User: The target is the gliding motility lipoprotein GldH from Bacteroidota.

Target sequence: MKKVVYVLFLFVSVSFAQDLKWDSSALINAEFIIDAVHTKDGVNYELSATGEAGPYGRVYLSYVFTNHNDSMESGEFTGFIWTQMEEEIIKGTTQGVYRKQGKVFKMYALDNLTNEKTYIVSGIADFVNKTLKFKASEVKE

Starting minibinder: GYVRLFRGLSRAYRLAARGEITLEEFLRAADEAMEYLRRDGERLASAEERPIHRAVLSAIREYYTRRLS

Folding the sequences together gives this model.
């Protein structure tokens, strides 16, 4: 009796843990619409966007792109992201670099979230169509 | 571990942006992360994820290497 109940509890625990995992894919695909872009100095470009980031749901981000040269061919960006999932708020910081490639900008970033997770992020900013599209991979021990 | 190196790289970026460490010091942190991924890549990331890790770390390293030139 006790051994059977213990075995069933272990099976339920394993199934429950598997149900709590996001997905079988290791990558998060996130898509954002750029809400606004502005600059006061031609060097720092402030961007806000809203989008969907898989298990994080709706996410809001605020980036500052810094262009250290006249051509805007490459530069750095930093920023903040946040989401509210029911009662829980998760925030994060973003730091990275960008490179212009034709009509789009390739983005490469490191994200640190308040839920103790960290992500390495590759993406595309399309200012012509006002989208940001990212692929994010969790950095694990 | 890789998480510790990643968080250290993020902090090093902020310090370098404020001038509290050099870009050379920041690049050494990036090189450590790249070497760690090269050495332990199969354990740290799936085959689907590894190209993204390499691309991002390589892009950051390449950008700041040019900044020093």

Advisor: Every structure and binding outcome here comes from prediction, and none from measurement.

User: The first trial is A59F, in the binder's third helix, where Ala59 rests against the target's Tyr108. What happens?

Advisor: The change is predicted to diminish binding greatly, and the binder can no longer be placed reliably on the target. A phenyl ring probably needs more room than this close approach allows. The starting sequence remains the working design.

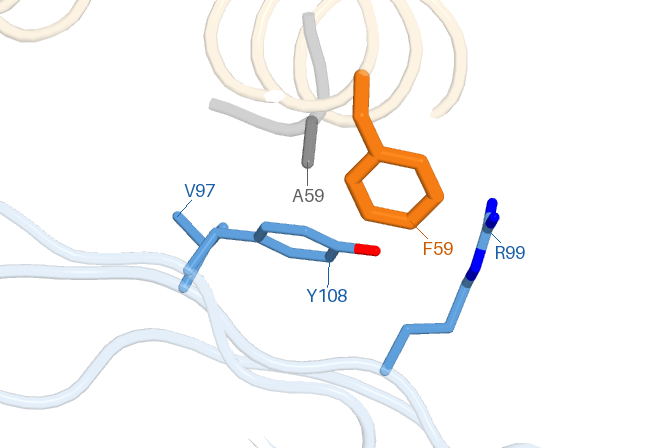
A59F, with the old side chain in gray, the new one in orange, and target residues Val97, Arg99 and Tyr108 in blue. The close-ups each come from a single predicted structure, whose polar contacts are dashed; the discussion ignores those that don't recur across predictions.

User: Further along that helix, Arg67 touches the target's His68 and forms a salt bridge with its Glu76. What does R67K do?

Advisor: Predicted binding is about the same, so Arg67 stays. Lysine loses the His68 contact but keeps the positive charge and the salt bridge, suggesting that arginine's particular shape matters little here.

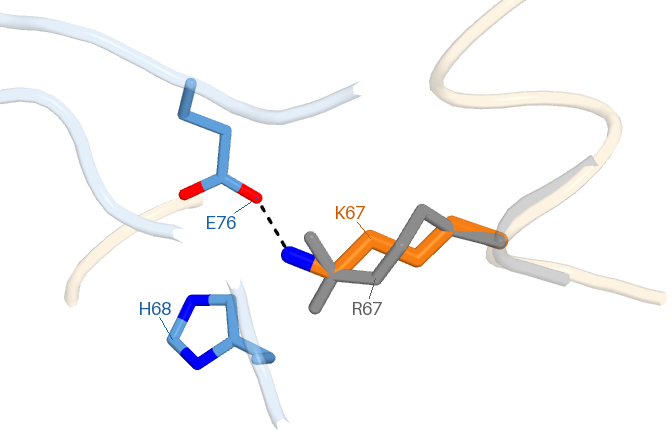
R67K beside target residues His68 and Glu76.

User: And E48S? Glu48 sits in the loop before the binder's third helix, against the target's Leu27.

Advisor: This leaves predicted binding essentially unchanged and is not kept. Serine only grazes Leu27, so glutamate's length and charge both seem dispensable.

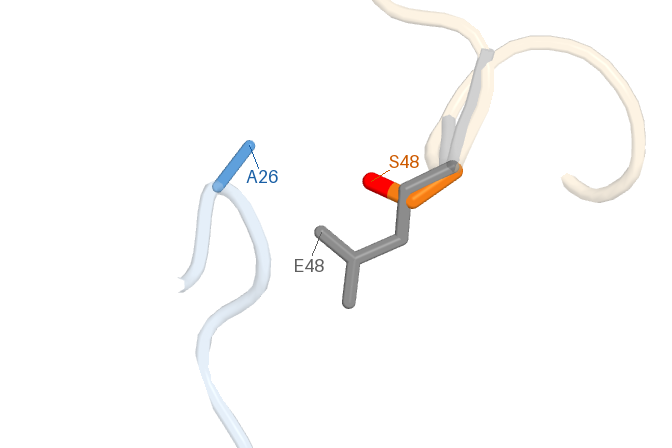
E48S near target Ala26, with the old binder laid onto the new pose.

User: A59I returns to the alanine facing the target's Tyr108. How does it fare?

Advisor: Isoleucine is predicted to diminish binding sharply, and no dependable complex emerges. Since aromatic and branched replacements both fare badly, the likely requirement is a small side chain that lets the helix lie close to the target's strands.

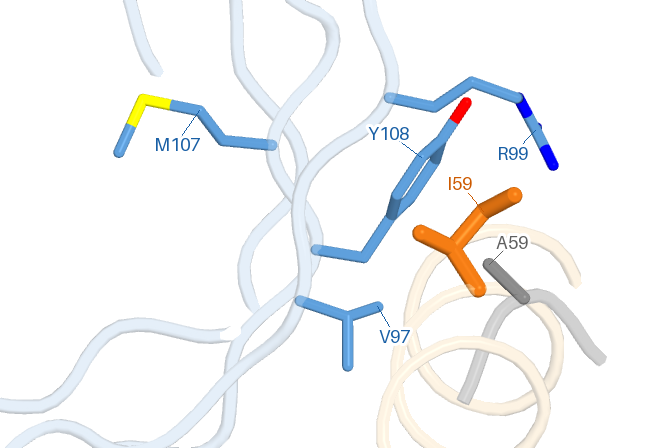
A59I laid onto the earlier pose, with target Val97, Arg99, Met107 and Tyr108.

User: What about V56L? In the third helix, Val56 nestles among the target's Tyr108, Ala109, Ile120 and Ser122.

Advisor: The prediction is for greatly diminished binding, with no clear placement of the binder. Leucine is also hydrophobic, but it reaches further and branches differently, so it probably overfills a space that suits valine.

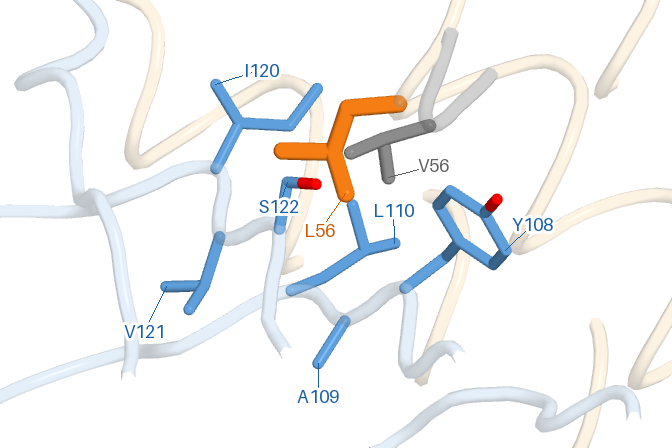
V56L laid onto the earlier pose, among target Tyr108, Ala109, Leu110, Ile120, Val121 and Ser122.

User: Tyr63, on the same helix, covers the target's Ser74, Gly75, Glu76 and Val97 and hydrogen bonds to Glu76. What comes of Y63R?

Advisor: It is predicted to diminish binding severely, leaving the bound arrangement uncertain. Arginine could in principle pair with Glu76, but its flexible chain is probably a poor substitute for a flat ring lying over the backbone at Gly75.

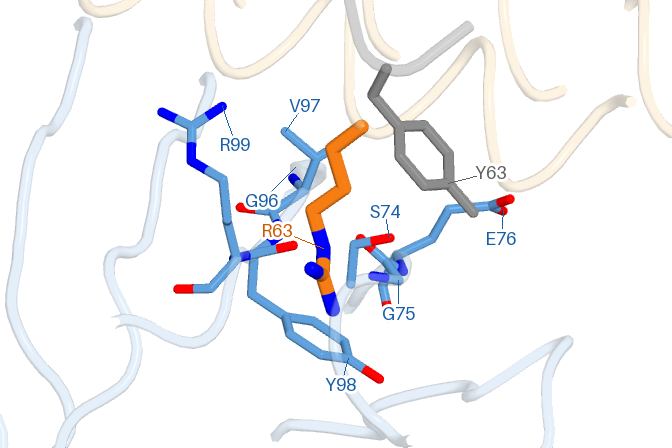
Y63R laid onto the earlier pose, with target Ser74, Gly75, Glu76, Val97 and Arg99.

User: E49M alters the start of the third helix, where Glu49 contacts the target's Ala26, Leu27 and Ser137 and hydrogen bonds to that serine. What is the result?

Advisor: This is expected to diminish binding by a wide margin. Methionine still reaches Leu27 and Ser137 but loses Ala26 and the hydrogen bond, while the binder's Glu48 and Ile52 come off the target's Leu27 and Lys135, respectively. The carboxylate may anchor this end of the helix.

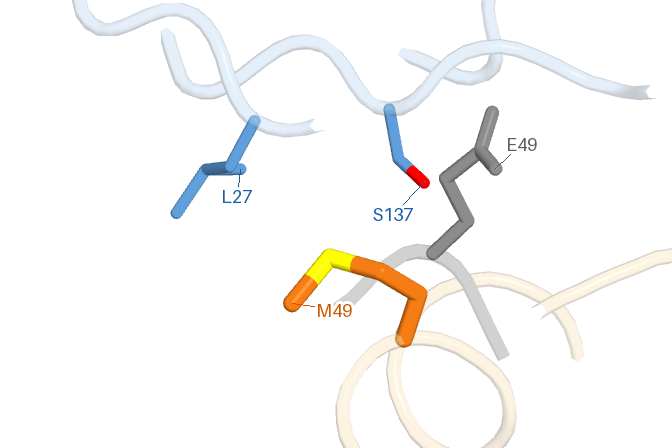
E49M with target Leu27 and Ser137, the old binder laid onto the new pose.

User: What if R67P replaces the arginine beside the target's His68 and Glu76?

Advisor: Proline is predicted to diminish binding. It makes no lasting target contact, and the binder's Tyr63 loses its hydrogen bond to Glu76. Lacking a backbone amide hydrogen, proline may distort the helix near Tyr63. The working design is still the starting sequence.

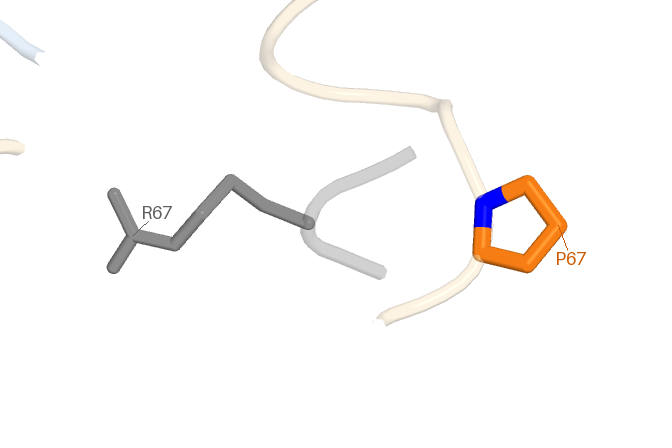
R67P, with the old binder laid onto the new pose and no target residue near enough to draw.

User: L44V is in the second helix, where Leu44 only brushes the target's Lys140 and Glu141. Does it matter?

Advisor: The change is predicted to boost binding, and it enters the working design. Valine just skims Lys140, and elsewhere the binder's Tyr13 stops leaning on the target's Glu76. These contacts do not explain the gain.

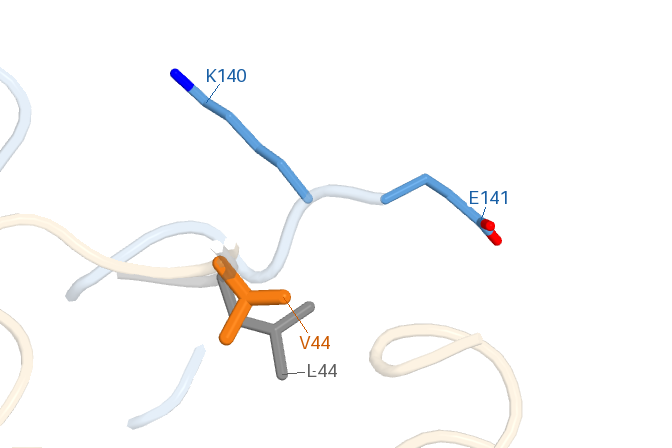
L44V beside target Lys140 and Glu141.

User: With Val44 in place, what does E62Y do? Glu62, in the third helix, has only a glancing contact with the target's Arg99.

Advisor: Predicted binding is greatly diminished, so Glu62 stays. The binder shifts, with Tyr62 lying against the target's Glu76 and binder Arg11 meeting target Phe11. The binder's Tyr63 loses its hydrogen bond to Glu76, and Tyr64 its packing there, so the new ring may compete with its neighbors.

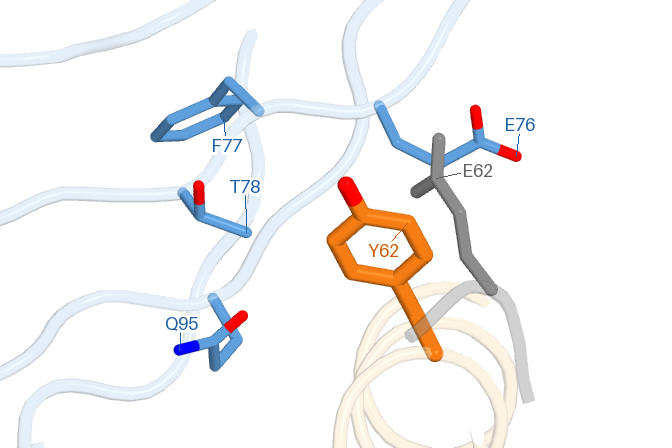
E62Y with target Glu76, Phe77, Thr78 and Gln95, the old binder laid onto the new pose.

User: How about E48W, at the loop glutamate that leans on the target's Leu27?

Advisor: Tryptophan is predicted to diminish binding drastically and is set aside. No convincing complex forms in the model. Because serine is tolerated here, the ring's bulk is a likelier cause than the missing charge.

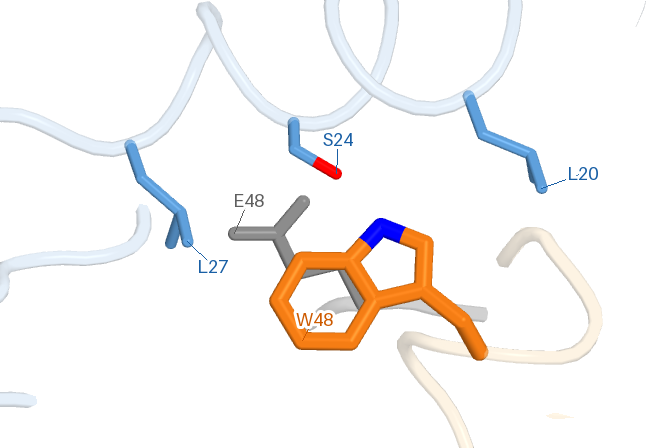
E48W laid onto the earlier pose, near target Leu20, Ser24 and Leu27.

User: In the first helix, Phe6 presses on the target's Leu110, Ile120 and Val139. What happens with F6V?

Advisor: Valine is predicted to boost binding and joins Val44 in the working design. It retains Ile120 and Val139, and the binder's Arg7 now meets the target's Thr118, although binder Ile60 loses target Val97. A compact hydrophobic side chain may let the helix settle more comfortably on this patch.

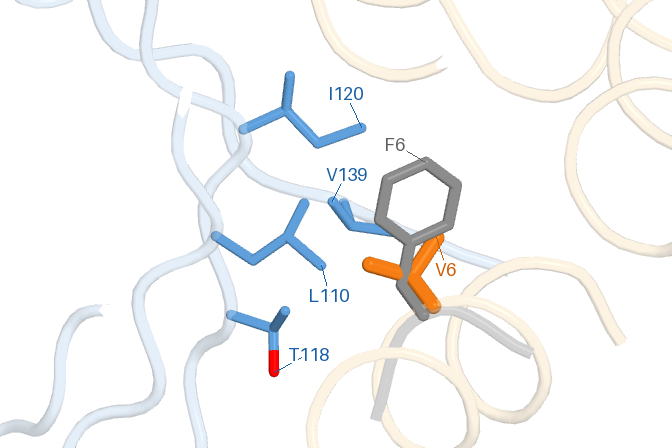
F6V with target Leu110, Thr118, Ile120 and Val139.

User: And V6Y, replacing that valine against the target's Ile120 and Val139?

Advisor: That is expected to diminish binding, so Val6 stays. Tyrosine reaches Leu110 as well as Ile120 and Val139, but the binder sits differently. Both aromatic residues trail valine, which suggests that a large ring crowds this site.

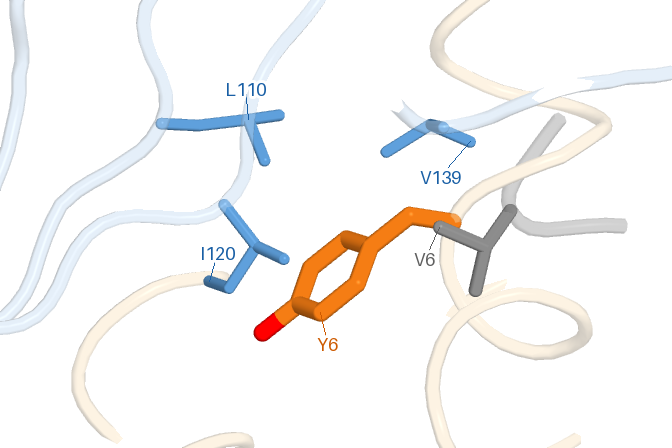
V6Y with target Leu110, Ile120 and Val139, the old binder laid onto the new pose.

User: Tyr13, also in the first helix, lies on the target's Gln95 and Gly96 and hydrogen bonds to the Gly96 backbone. How does Y13T turn out?

Advisor: It is predicted to boost binding, and the working design now carries L44V, F6V and Y13T. Threonine touches only Gln95. The binder's Ile60 regains target Val97 and its Arg67 hydrogen bonds to target His68, while its Arg7 loses packing on target Thr118. Removing the ring may help the third helix seat itself, outweighing the lost hydrogen bond.

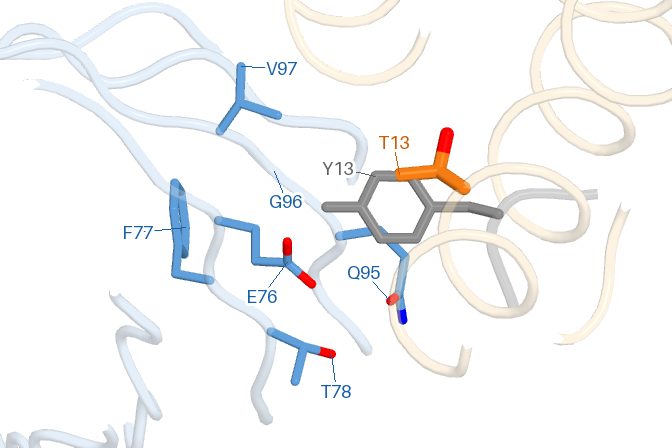
Y13T among target Glu76, Phe77, Thr78, Gln95, Gly96 and Val97.

User: The binder's Glu48 now contacts the target's Ser25 and Leu27, with hydrogen bonds to Ser25 and the Ala26 backbone. What does E48D do?

Advisor: Modelled binding holds steady, and Glu48 is retained. The shorter aspartate scarcely reaches Ser25 and Leu27, so those hydrogen bonds apparently add little, perhaps because water can satisfy the same groups.

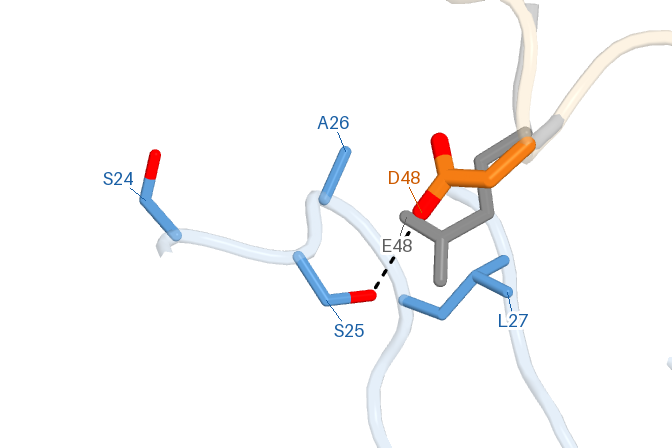
E48D beside target Ser24, Ser25, Ala26 and Leu27.

User: What about Y2F? At the start of the first helix, Tyr2 rests on the target's Val139, and its backbone hydrogen bonds to the target's Glu141.

Advisor: The change is predicted to diminish binding greatly and is not kept. The binder adopts another orientation, in which Phe2 has no stable hold on the target. Only a hydroxyl is removed, and the listed hydrogen bond uses the backbone, so the contacts leave this loss unexplained.

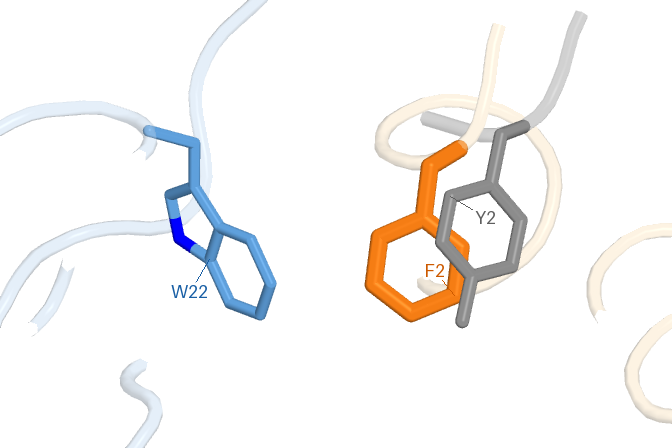
Y2F near target Trp22, with the old binder laid onto the new pose.

User: R67E reverses a charge. The binder's Arg67 currently touches and hydrogen bonds to the target's His68 and pairs with its Glu76. What follows?

Advisor: There is no appreciable change in predicted binding, and Arg67 stays. Glutamate loses the salt bridge and hardly meets His68. With either charge tolerated, proline's earlier penalty more likely reflects its effect on the backbone.

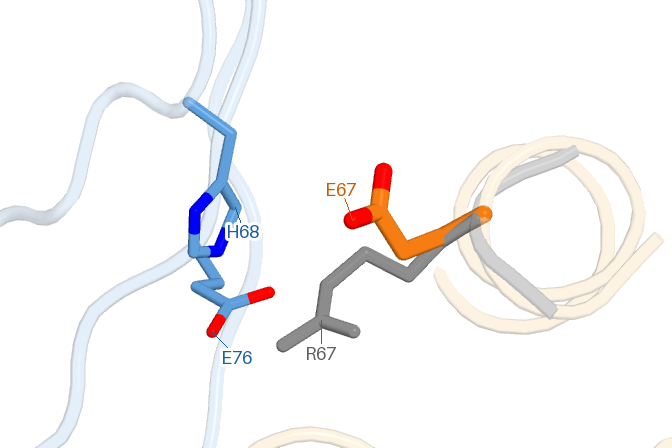
R67E with target His68 and Glu76.

User: In the first helix, Arg14 lies against the target's Gln95. How does R14M compare?

Advisor: The two are predicted to bind about equally, so the working design keeps Arg14. Methionine also rests on Gln95, suggesting that a long side chain can supply this contact without a charge.

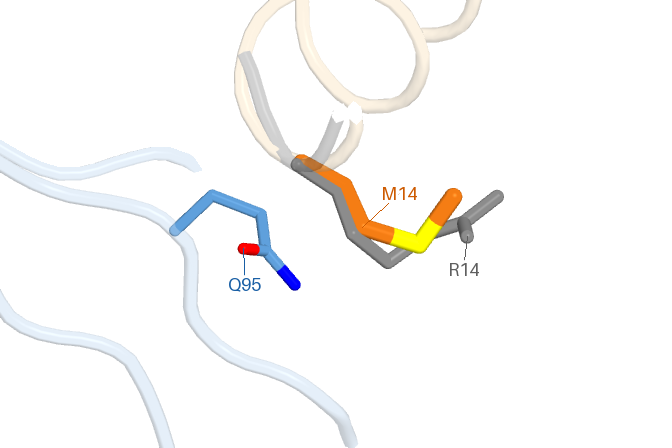
R14M beside target Gln95.

User: And A55V, where Ala55 in the third helix lightly brushes the target's Tyr108?

Advisor: Expected binding stays level, and the change is not adopted. Valine makes fuller contact with Tyr108 to no evident benefit. This position seems to have spare room that position 59 lacks, although both face the same tyrosine.

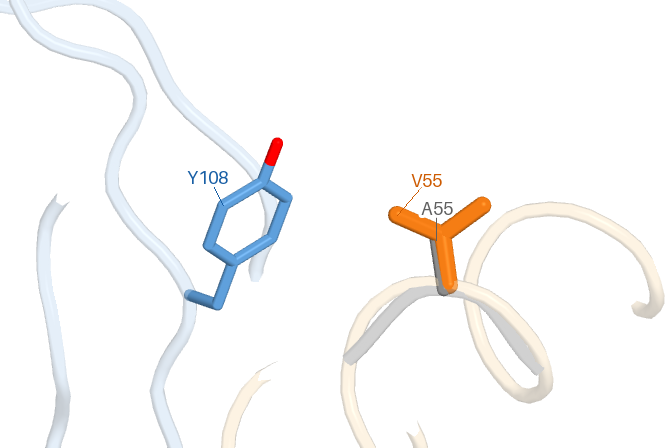
A55V beside target Tyr108.

User: Which design is best overall, and what does this target want from a binder?

Advisor: The best of the series carries F6V, Y13T and L44V, which together are predicted to boost binding greatly over the start, with a confidently modelled interface.

Its sequence is: GYVRLVRGLSRATRLAARGEITLEEFLRAADEAMEYLRRDGERVASAEERPIHRAVLSAIREYYTRRLS

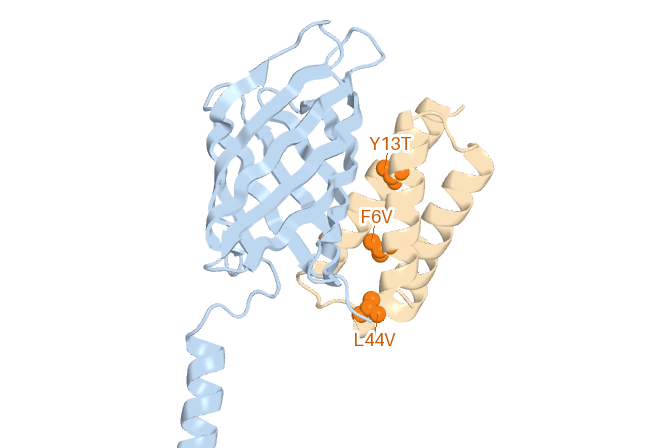
The whole final complex, with the target in pale blue, the binder in pale orange, and side chains that differ from the start as orange spheres.

The predictions favor a binder whose first and third helices fit closely against the target's strands. On the third helix, that means Glu49 hydrogen bonding to target Ser137, compact Val56 between target Tyr108 and Ile120, tiny Ala59 against Tyr108, and aromatic Tyr63 across target Gly75, Glu76 and Val97. The binder's Ile52, His53, Ile60 and Tyr64 also line this face, but no trial tests them.

On the first helix, the predictions favor tyrosine at position 2 by target Val139, a small hydrophobic valine at 6 on the target's Leu110, Ile120 and Val139 patch, and threonine over tyrosine at 13 by target Gln95. Valine is preferred at 44 in the second helix, for unclear reasons. Binder positions 14, 48, 55 and 67 allow some variation.

The changes to avoid, according to the predictions, are added bulk at 56 or 59, aromatic rings at 6, 48 or 62, proline at 67, and the swaps Y2F, E49M and Y63R. On this surface, a side chain's fit appears to matter more than how much of the target it touches.